Biochemist: The target is a phage tail fibre repeat-containing protein from Pseudomonas, possibly just one domain: MAKQTINLGTAPTGVGGDTPRSANTKVNQNFDEVYQLLGNLGDASTKNVGTSAGQVMGVGAGGLLGAAPSITNLHNVFNTEFRSSAVASNSPPGGDGYYNLMHIRAGVDSRWTTVLAQEINGYRLAFKTVAIDQSAATAWSTIYHSNNTTRAADGTLKAI

The starting design is an 87-residue minibinder: GIFKGFNGEEYSVEDMQDFANRTIDLLELLIKIRPDSEEFQELKDRFLYAYEQFLEYVGTEEGIEYSLEMYKIVDELMDAIEEVFLN

Co-folded model of the target and the binder:
């Protein structure tokens, strides 16, 4: 940026400095350069930090590039994001209550969300659908995998 | 109207108001872009005070001093822009 410094001259009346005309010419040229600079900045330079559409996300927002924030009720699902829990209400039954959580809010029908829960210190993996106003939820559906099945003598997989 | 300005030259209050409005518009934009930066708000507050005093004392030597202060603040604004966006 090629700043033009205004010559204020000698106080108090500015004798020997710029005239009002030459000072305003410098201001005009300086401001033209500033607006050109601002126009060359990337979109992120003009956006607020936040979690709304069109804003710039901070590192760790919604658990992205950071630790997944805790929740105390797994039905509190309002956005697509990563969460975690410790002995929260509405957890899958039968475990120690410590989960990594993936939350998905459906864009095609934004009344409905999905919770996918993976037990941190165990083998539980389950999902459910929850209304955003919490007026309805499915039961937890267990996902079977290598740690909650066994291979029977006949070669088939059996739930444990 | 037309008034005796700094360095012995005349200029209109309307031209000073246009200059002031364009400076305030730029400061408000910069505050919006960088709301966590205190420098632009401080410059805006100082500029508005100098502008108010210029309007109060138009036609006097004190008015000329406040008009020069307005341009000094613009020089400081240019330095702050360079520091914030180019360093």
């Amino acid at each position: 940026m090629a700043k033009q410094t205004i010559n204020l001259g000698t106080a108090p009346t500015g004798v020997g400095g710029d005239t009002p005309r030459s000072a305003n010419t410098k201001v005009n040229q300086n401001f033209d350069e500033v607006y050109q600079l601002l126009g060359n900045l990337g979109d992120a330079s003009t956006k607020n930090v936040g979690t709304s559409a069109g804003q710039v996300m901070g590192v760790g927002a919604g658990g992205l590039l950071g630790a997944a924030p805790s929740i105390t009720n797994l039905h509190n699902v309002f956005n697509t994001e990563f969460r975690s829990s410790a002995v929260a209400s509405n957890s899958p039954p039968g475990g120690d209550g410590y989960y990594n959580l993936m939350h998905i809010r459906a864009g095609v029908d934004s009344r409905w969300t999905t919770v996918l829960a993976q037990e941190i210190n165990g083998y539980r993996l389950a999902f459910k659908t929850v209304a955003i106003d919490q007026s309805a939820a499915t039961a937890w559906s267990t996902i079977y995998h290598s740690n909650n099945t066994t291979r029977a003598a006949d070669g088939t997989l059996k739930a444990i | 109207g037309i008034f005796k300005g700094f360095n012995g030259e005349e200029y209109s209050v309307e031209d000073m108001q246009d200059f002031a409005n364009r400076t305030i518009d730029l400061l408000e934009l910069l505050i919006k872009i960088r709301p966590d930066s205190e420098e632009f708000q401080e410059l805006k507050d100082r500029f508005l005070y100098a502008y108010e005093q210029f309007l109060e004392y138009v036609g006097t030597e004190e008015g000329i001093e406040y008009s020069l202060e307005m341009y000094k603040i613009v020089d400081e604004l240019m330095d702050a822009i360079e520091e914030v966006f180019l360093n």

How does it sit?

Structural biologist: All structures and outcomes here are computed rather than measured. The binder's first two strands and their connecting loop meet the target from T13 to A23. Binder helix 1 lies along the target helix carrying V27, F31, V34 and L38. Binder helix 3 touches that helix too, along with the target's extended N-terminal stretch. Each trial is compared with the baseline, the best design so far.

Biochemist: Is M16Q a neutral change as far as binding goes?

Structural biologist: Yes, it is predicted to be neutral. Neither methionine nor glutamine makes lasting contact with the target from this spot on helix 1. The starting design remains the baseline.

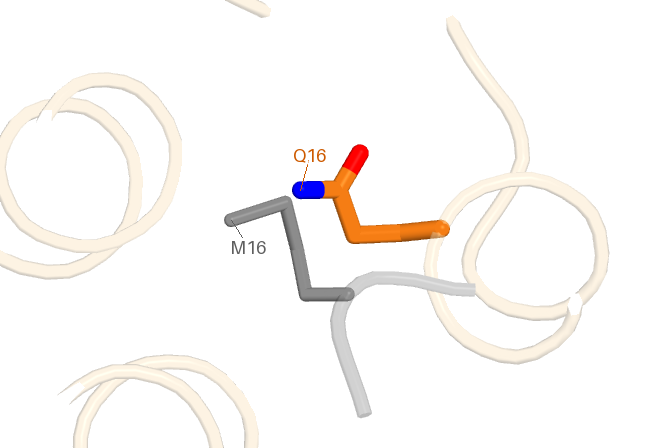
M16Q, with no target residue near enough to draw; close-ups show the old side chain in gray, the new in orange and target residues in blue. Here and below, any dashes link polar atoms that lie close in one sampled model; the text goes by what most predictions agree on, which may be fewer bonds.

Biochemist: Does F6M increase binding, decrease it or leave it unchanged?

Structural biologist: Predicted binding increases, and F6M joins the baseline. In strand 1, phenylalanine rests against target D18, T19, P20 and A23. Methionine keeps all but A23, while binder N7 shifts from target G14 to V15 and binder L68 picks up G14. A flexible hydrophobic chain may fit this loop more comfortably than a rigid ring.

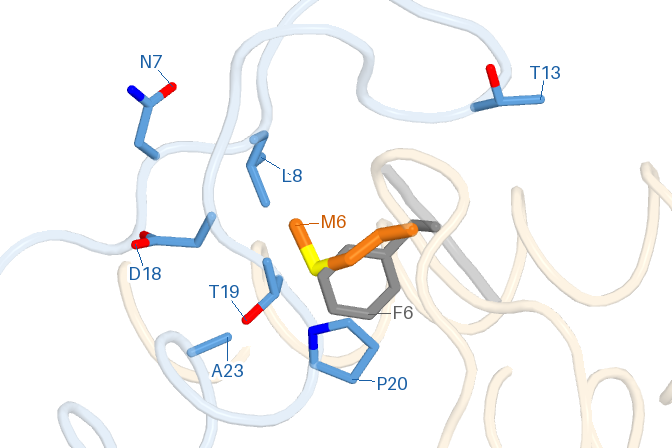
F6M with target N7, L8, T13, D18, T19, P20 and A23.

Biochemist: Verdict on M6Q?

Structural biologist: Detrimental, by prediction, so methionine stays. Glutamine loses hold of target D18, T19 and P20, and neighbouring binder N7 loses its backbone hydrogen bond to target T13. Glutamine is about as long as methionine, which suggests that nonpolar character matters here.

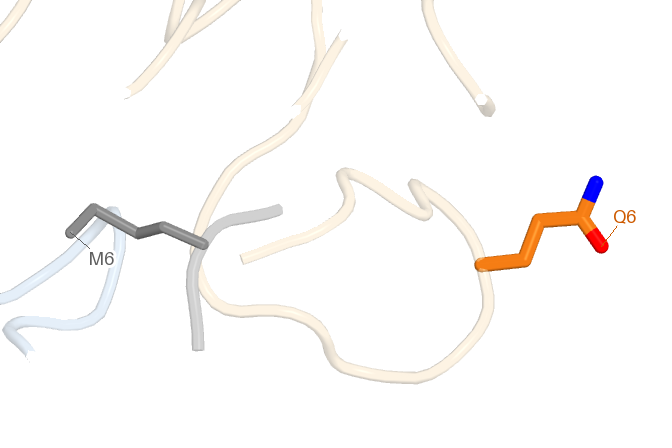
M6Q, with the old binder overlaid on the new pose and no target residue near enough to draw.

Biochemist: Is it true that L26D would leave binding unaffected?

Structural biologist: No, predicted binding drops sharply, and leucine stays. From helix 1, it nestles against target F31, V34 and Y35. Aspartate still touches F31 and hydrogen-bonds to Y35, but V34 is lost, and binder L29 and L30 let go of target L38. Burying a charge in this hydrophobic patch probably costs far more than the hydrogen bond repays.

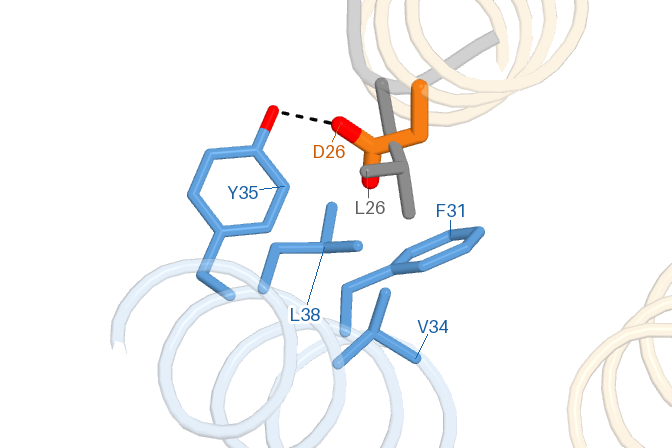
L26D with target F31, V34, Y35 and L38.

Biochemist: Does the M78D variant lose or gain affinity relative to the baseline?

Structural biologist: It loses predicted affinity and is set aside. Methionine reaches from helix 3 to target M1, K3, N30, F31 and V34. Aspartate keeps M1 and K3 and hydrogen-bonds to N30, but gives up F31 and V34. Again, a polar bond seems a poor substitute for hydrophobic packing.

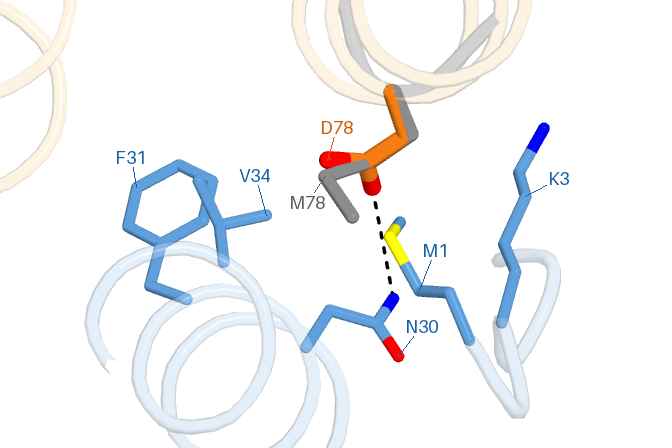
M78D with target M1, K3, N30, F31 and V34.

Biochemist: Is E61S a neutral change?

Structural biologist: Yes, the prediction is about level, so the baseline stands. Glutamate in helix 3 leans on target T13, and the shorter serine has no stable partner. That contact evidently contributes little.

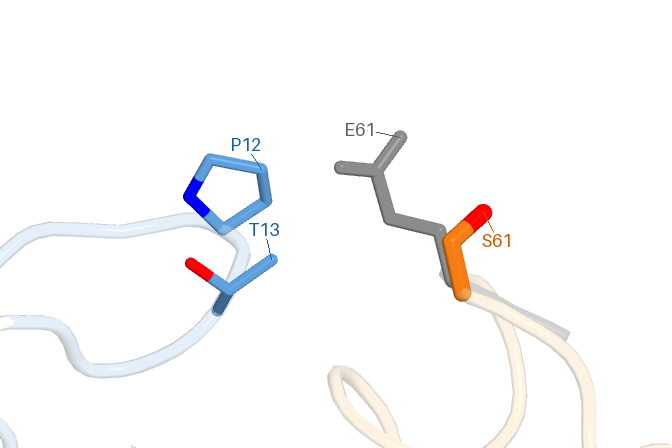
E61S with target P12 and T13.

Biochemist: How would you classify the effect of E65Q on binding?

Structural biologist: Essentially unchanged in the predictions, so it isn't adopted. Glutamate and glutamine both lie against target P12 from helix 3. Proline offers no charge to pair with, which may be why either serves.

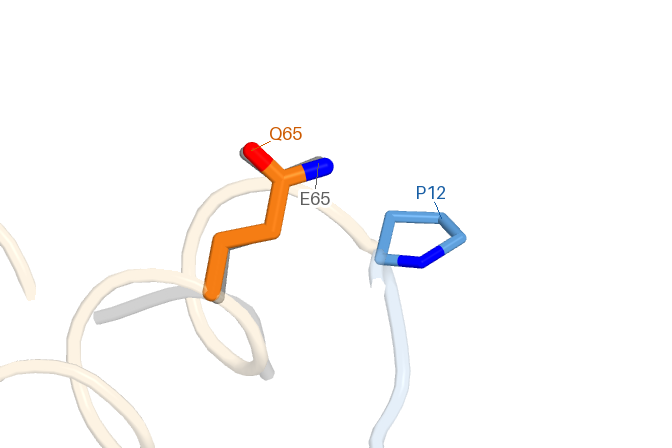
E65Q with target P12.

Biochemist: Your verdict on I33H?

Structural biologist: It is predicted to be detrimental, and isoleucine stays. From helix 1, isoleucine touches target L38 and S45, whereas histidine leaves both for T46. A branched hydrocarbon probably suits L38 better than a polar ring does.

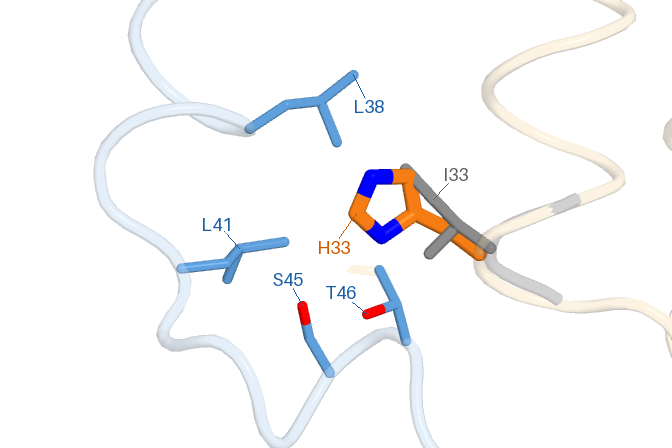
I33H with target L38, L41, S45 and T46.

Biochemist: Would Y11Q leave binding unaffected?

Structural biologist: Yes, predicted binding is essentially unaffected, and the baseline holds. Tyrosine in strand 2 covers target P20, R21 and N24 and hydrogen-bonds to N24. Glutamine keeps only P20, so the other contacts appear dispensable.

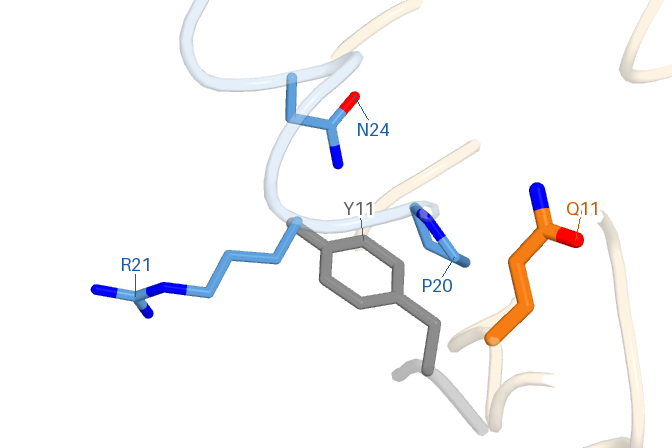
Y11Q with target P20, R21 and N24.

Biochemist: Does Y11R gain or lose affinity?

Structural biologist: It is expected to lose affinity, so tyrosine stays. Arginine retains target P20 and the hydrogen bond to N24, though not R21, and binder M78 and L86 lose target M1. Since glutamine keeps less locally without a penalty, lost contacts at this position don't explain it. Positive charge near target R21 is a plausible cause.

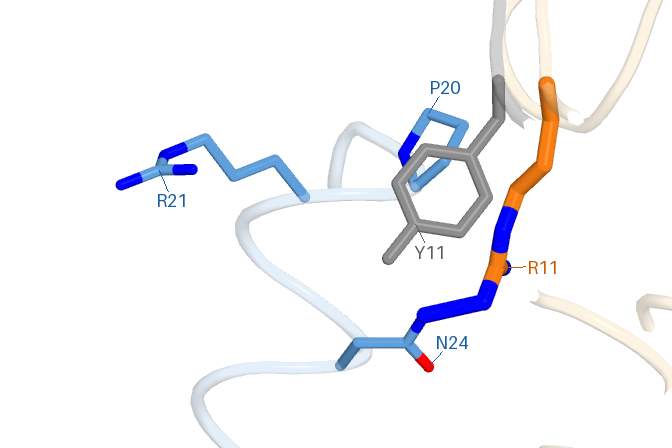
Y11R with target P20, R21 and N24.

Biochemist: Is N7Y neutral for binding?

Structural biologist: No, it is modelled as detrimental and is dropped. The binder's loop asparagine makes a backbone-to-backbone hydrogen bond with target T13, touches V15 and hydrogen-bonds to the backbone of G16 and G17. Tyrosine holds none of these, and binder M6 comes off target D18, T19 and P20. This glycine-rich loop exposes its backbone, which likely suits a compact amide better than a bulky ring.

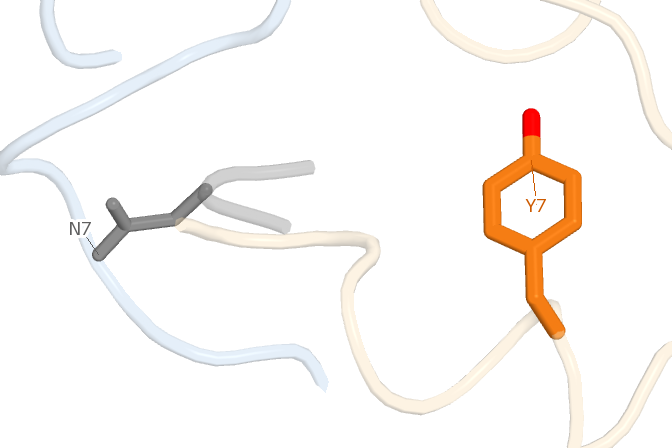
N7Y, with the old binder overlaid on the new pose and no target residue near enough to draw.

Biochemist: With F19M, is binding increased, decreased or unchanged?

Structural biologist: Computed binding is about unchanged, so phenylalanine stays. Both side chains reach target N24 and V27 from helix 1. Nonpolar bulk seems sufficient, with no need for a ring.

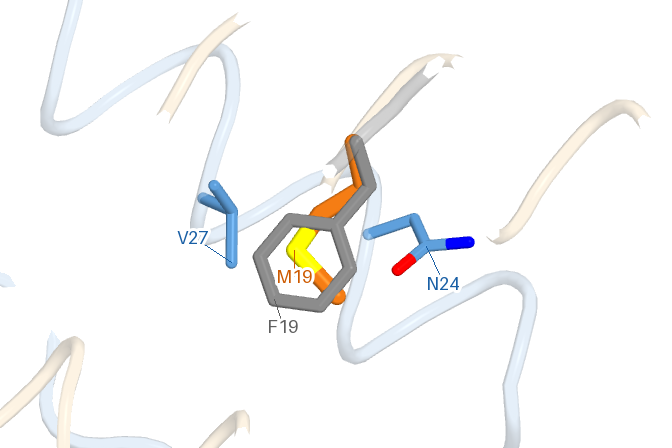
F19M with target N24 and V27.

Biochemist: Verdict on E82I?

Structural biologist: Neutral in the predictions, and not carried forward. Glutamate in helix 3 touches target M1 and forms a salt bridge with K3. Isoleucine simply rests against both. Either the bridge is worth little or the nonpolar contact compensates.

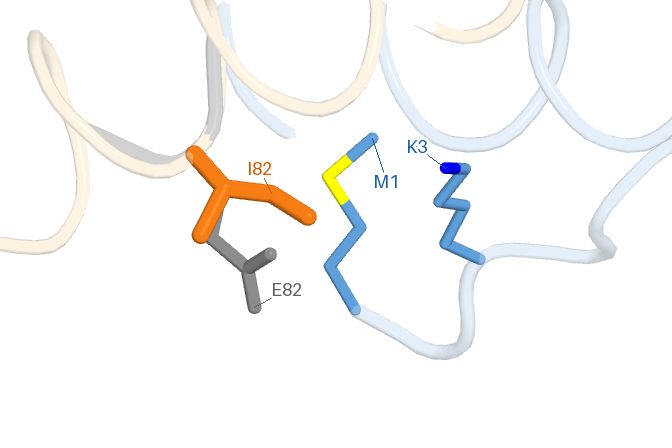
E82I with target M1 and K3.

Biochemist: Is it true that K72V would make no difference?

Structural biologist: No, binding is predicted to drop, so lysine stays. It extends from helix 3 to lie against target L8, which valine only grazes. Binder Y71 and D75 also lose packing against target N24 and T5, respectively. Lysine's long hydrocarbon stem probably supplies the reach, and valine is also less at home in a helix.

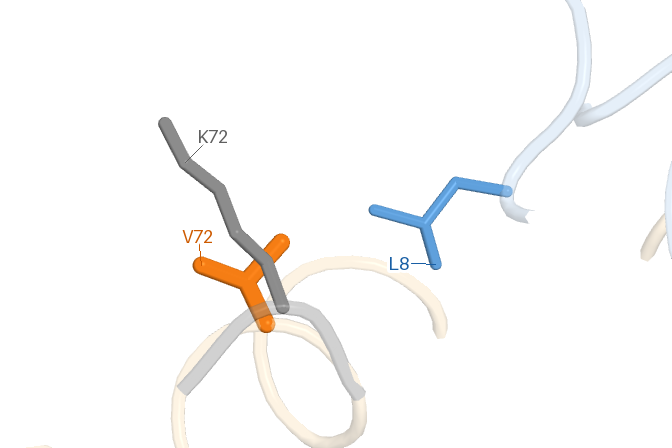
K72V with target L8.

Biochemist: Does D75W lose or gain affinity against the baseline?

Structural biologist: It loses affinity in the predictions and is discarded. Aspartate in helix 3 sits against target T5 and I6 and hydrogen-bonds to the I6 backbone. Tryptophan lies along K3, Q4 and T5 instead, without that bond. The large ring apparently cannot replace a short polar link to the backbone.

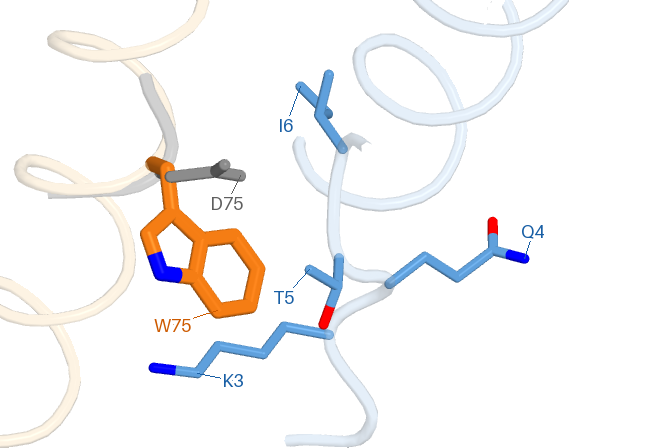
D75W with target K3, Q4, T5 and I6.

Biochemist: Is R22S a neutral mutation?

Structural biologist: Yes, it is predicted to be, and the baseline is unchanged. Arginine in helix 1 hydrogen-bonds to target N28 and touches F31. Serine keeps only F31, so that bond seems to add little.

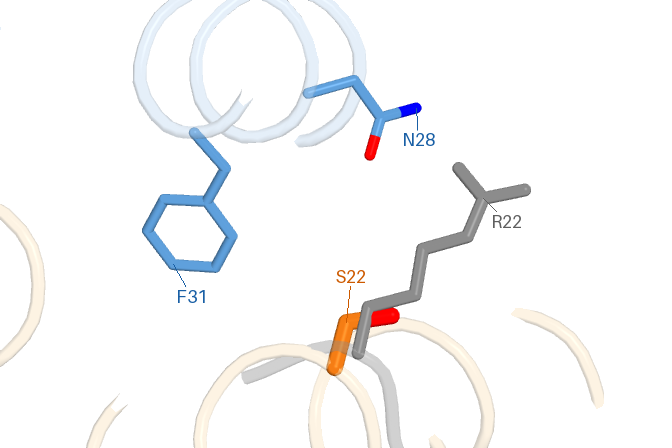
R22S with target N28 and F31.

Biochemist: How do you classify G5V's effect on binding?

Structural biologist: Predicted binding decreases, so glycine stays. In strand 1 it only brushes target P20, and valine finds no lasting contact. Binder M6 loses target T19, and binder N7 loses V15. Glycine may permit a backbone shape or close approach that positions those neighbours.

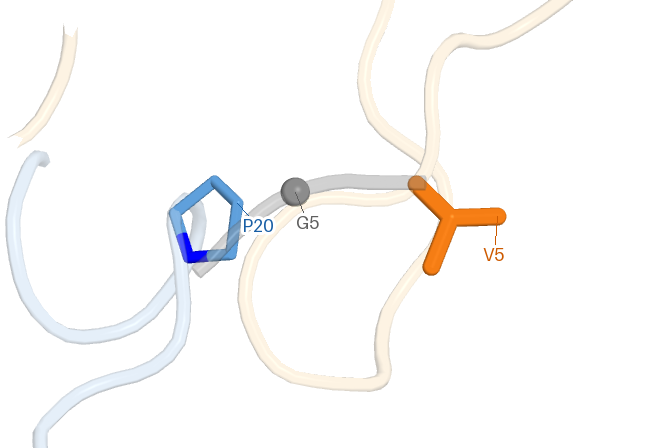
G5V with target P20.

Biochemist: Verdict on D75N?

Structural biologist: Beneficial, by prediction, and it joins the baseline. Asparagine keeps aspartate's contacts with target T5 and I6, including the hydrogen bond to the I6 backbone. Binder V74 gains target I6, while binder N7 loses V15. These small shifts don't clearly explain the gain. An uncharged amide may be cheaper to bury, and it can donate hydrogen bonds as well as accept them.

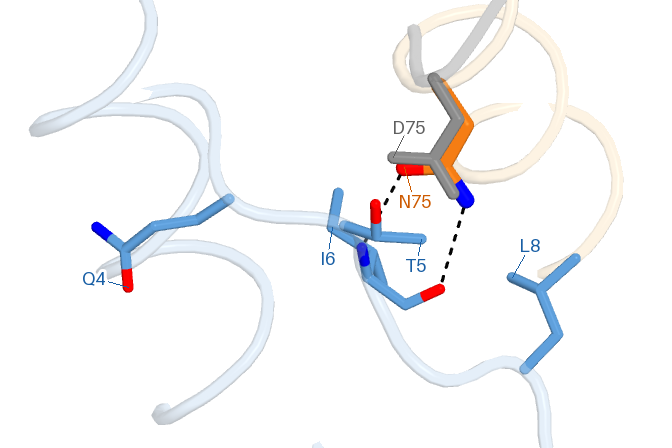
D75N with target Q4, T5, I6 and L8.

Biochemist: Which design is best overall?

Structural biologist: The F6M/D75N variant, which is predicted to bind far better than the starting design and has a confidently modelled interface: GIFKGMNGEEYSVEDMQDFANRTIDLLELLIKIRPDSEEFQELKDRFLYAYEQFLEYVGTEEGIEYSLEMYKIVNELMDAIEEVFLN

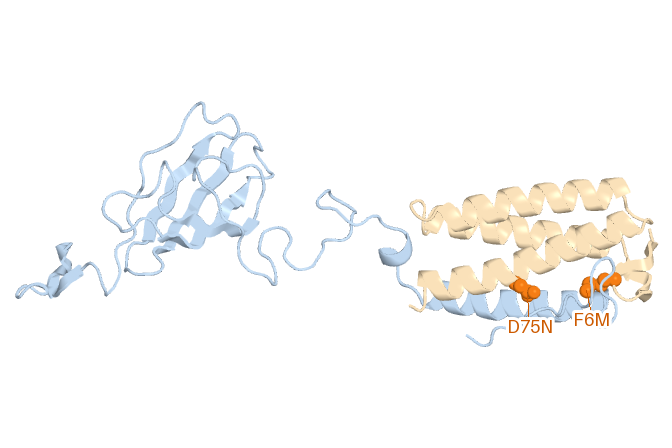
The whole final complex, with the target in pale blue, the binder in pale orange and side chains that differ from the start as orange spheres.

Biochemist: What does this target want from a binder?

Structural biologist: The predictions favor nonpolar side chains against the target's F31, V34 and L38 surface, supplied by binder L26, I33 and M78. Avoid aspartate at 78 and especially at 26, and histidine at 33.

At the target loop from T13 to P20, they favor glycine at binder position 5, a hydrophobic residue at 6, with methionine ahead of phenylalanine, and asparagine at 7 to bond with the backbone. Added bulk at 5 or 7 and a polar amide at 6 all fare worse.

Along the target's N-terminal stretch, they favor a side chain at binder position 72 long enough to reach target L8, as lysine does. Position 75 calls for a small polar group that bonds to the target's I6 backbone, with asparagine ahead of aspartate and tryptophan behind both.

Binder positions 16, 19, 22, 61, 65 and 82 tolerate the substitutions tried, and 11 accepts glutamine but not arginine. Other contacts, such as those of binder Y71 and F85, remain untested. Overall, the predictions favor preserving hydrophobic packing and hydrogen bonds to the target's backbone over adding polar bonds to its side chains.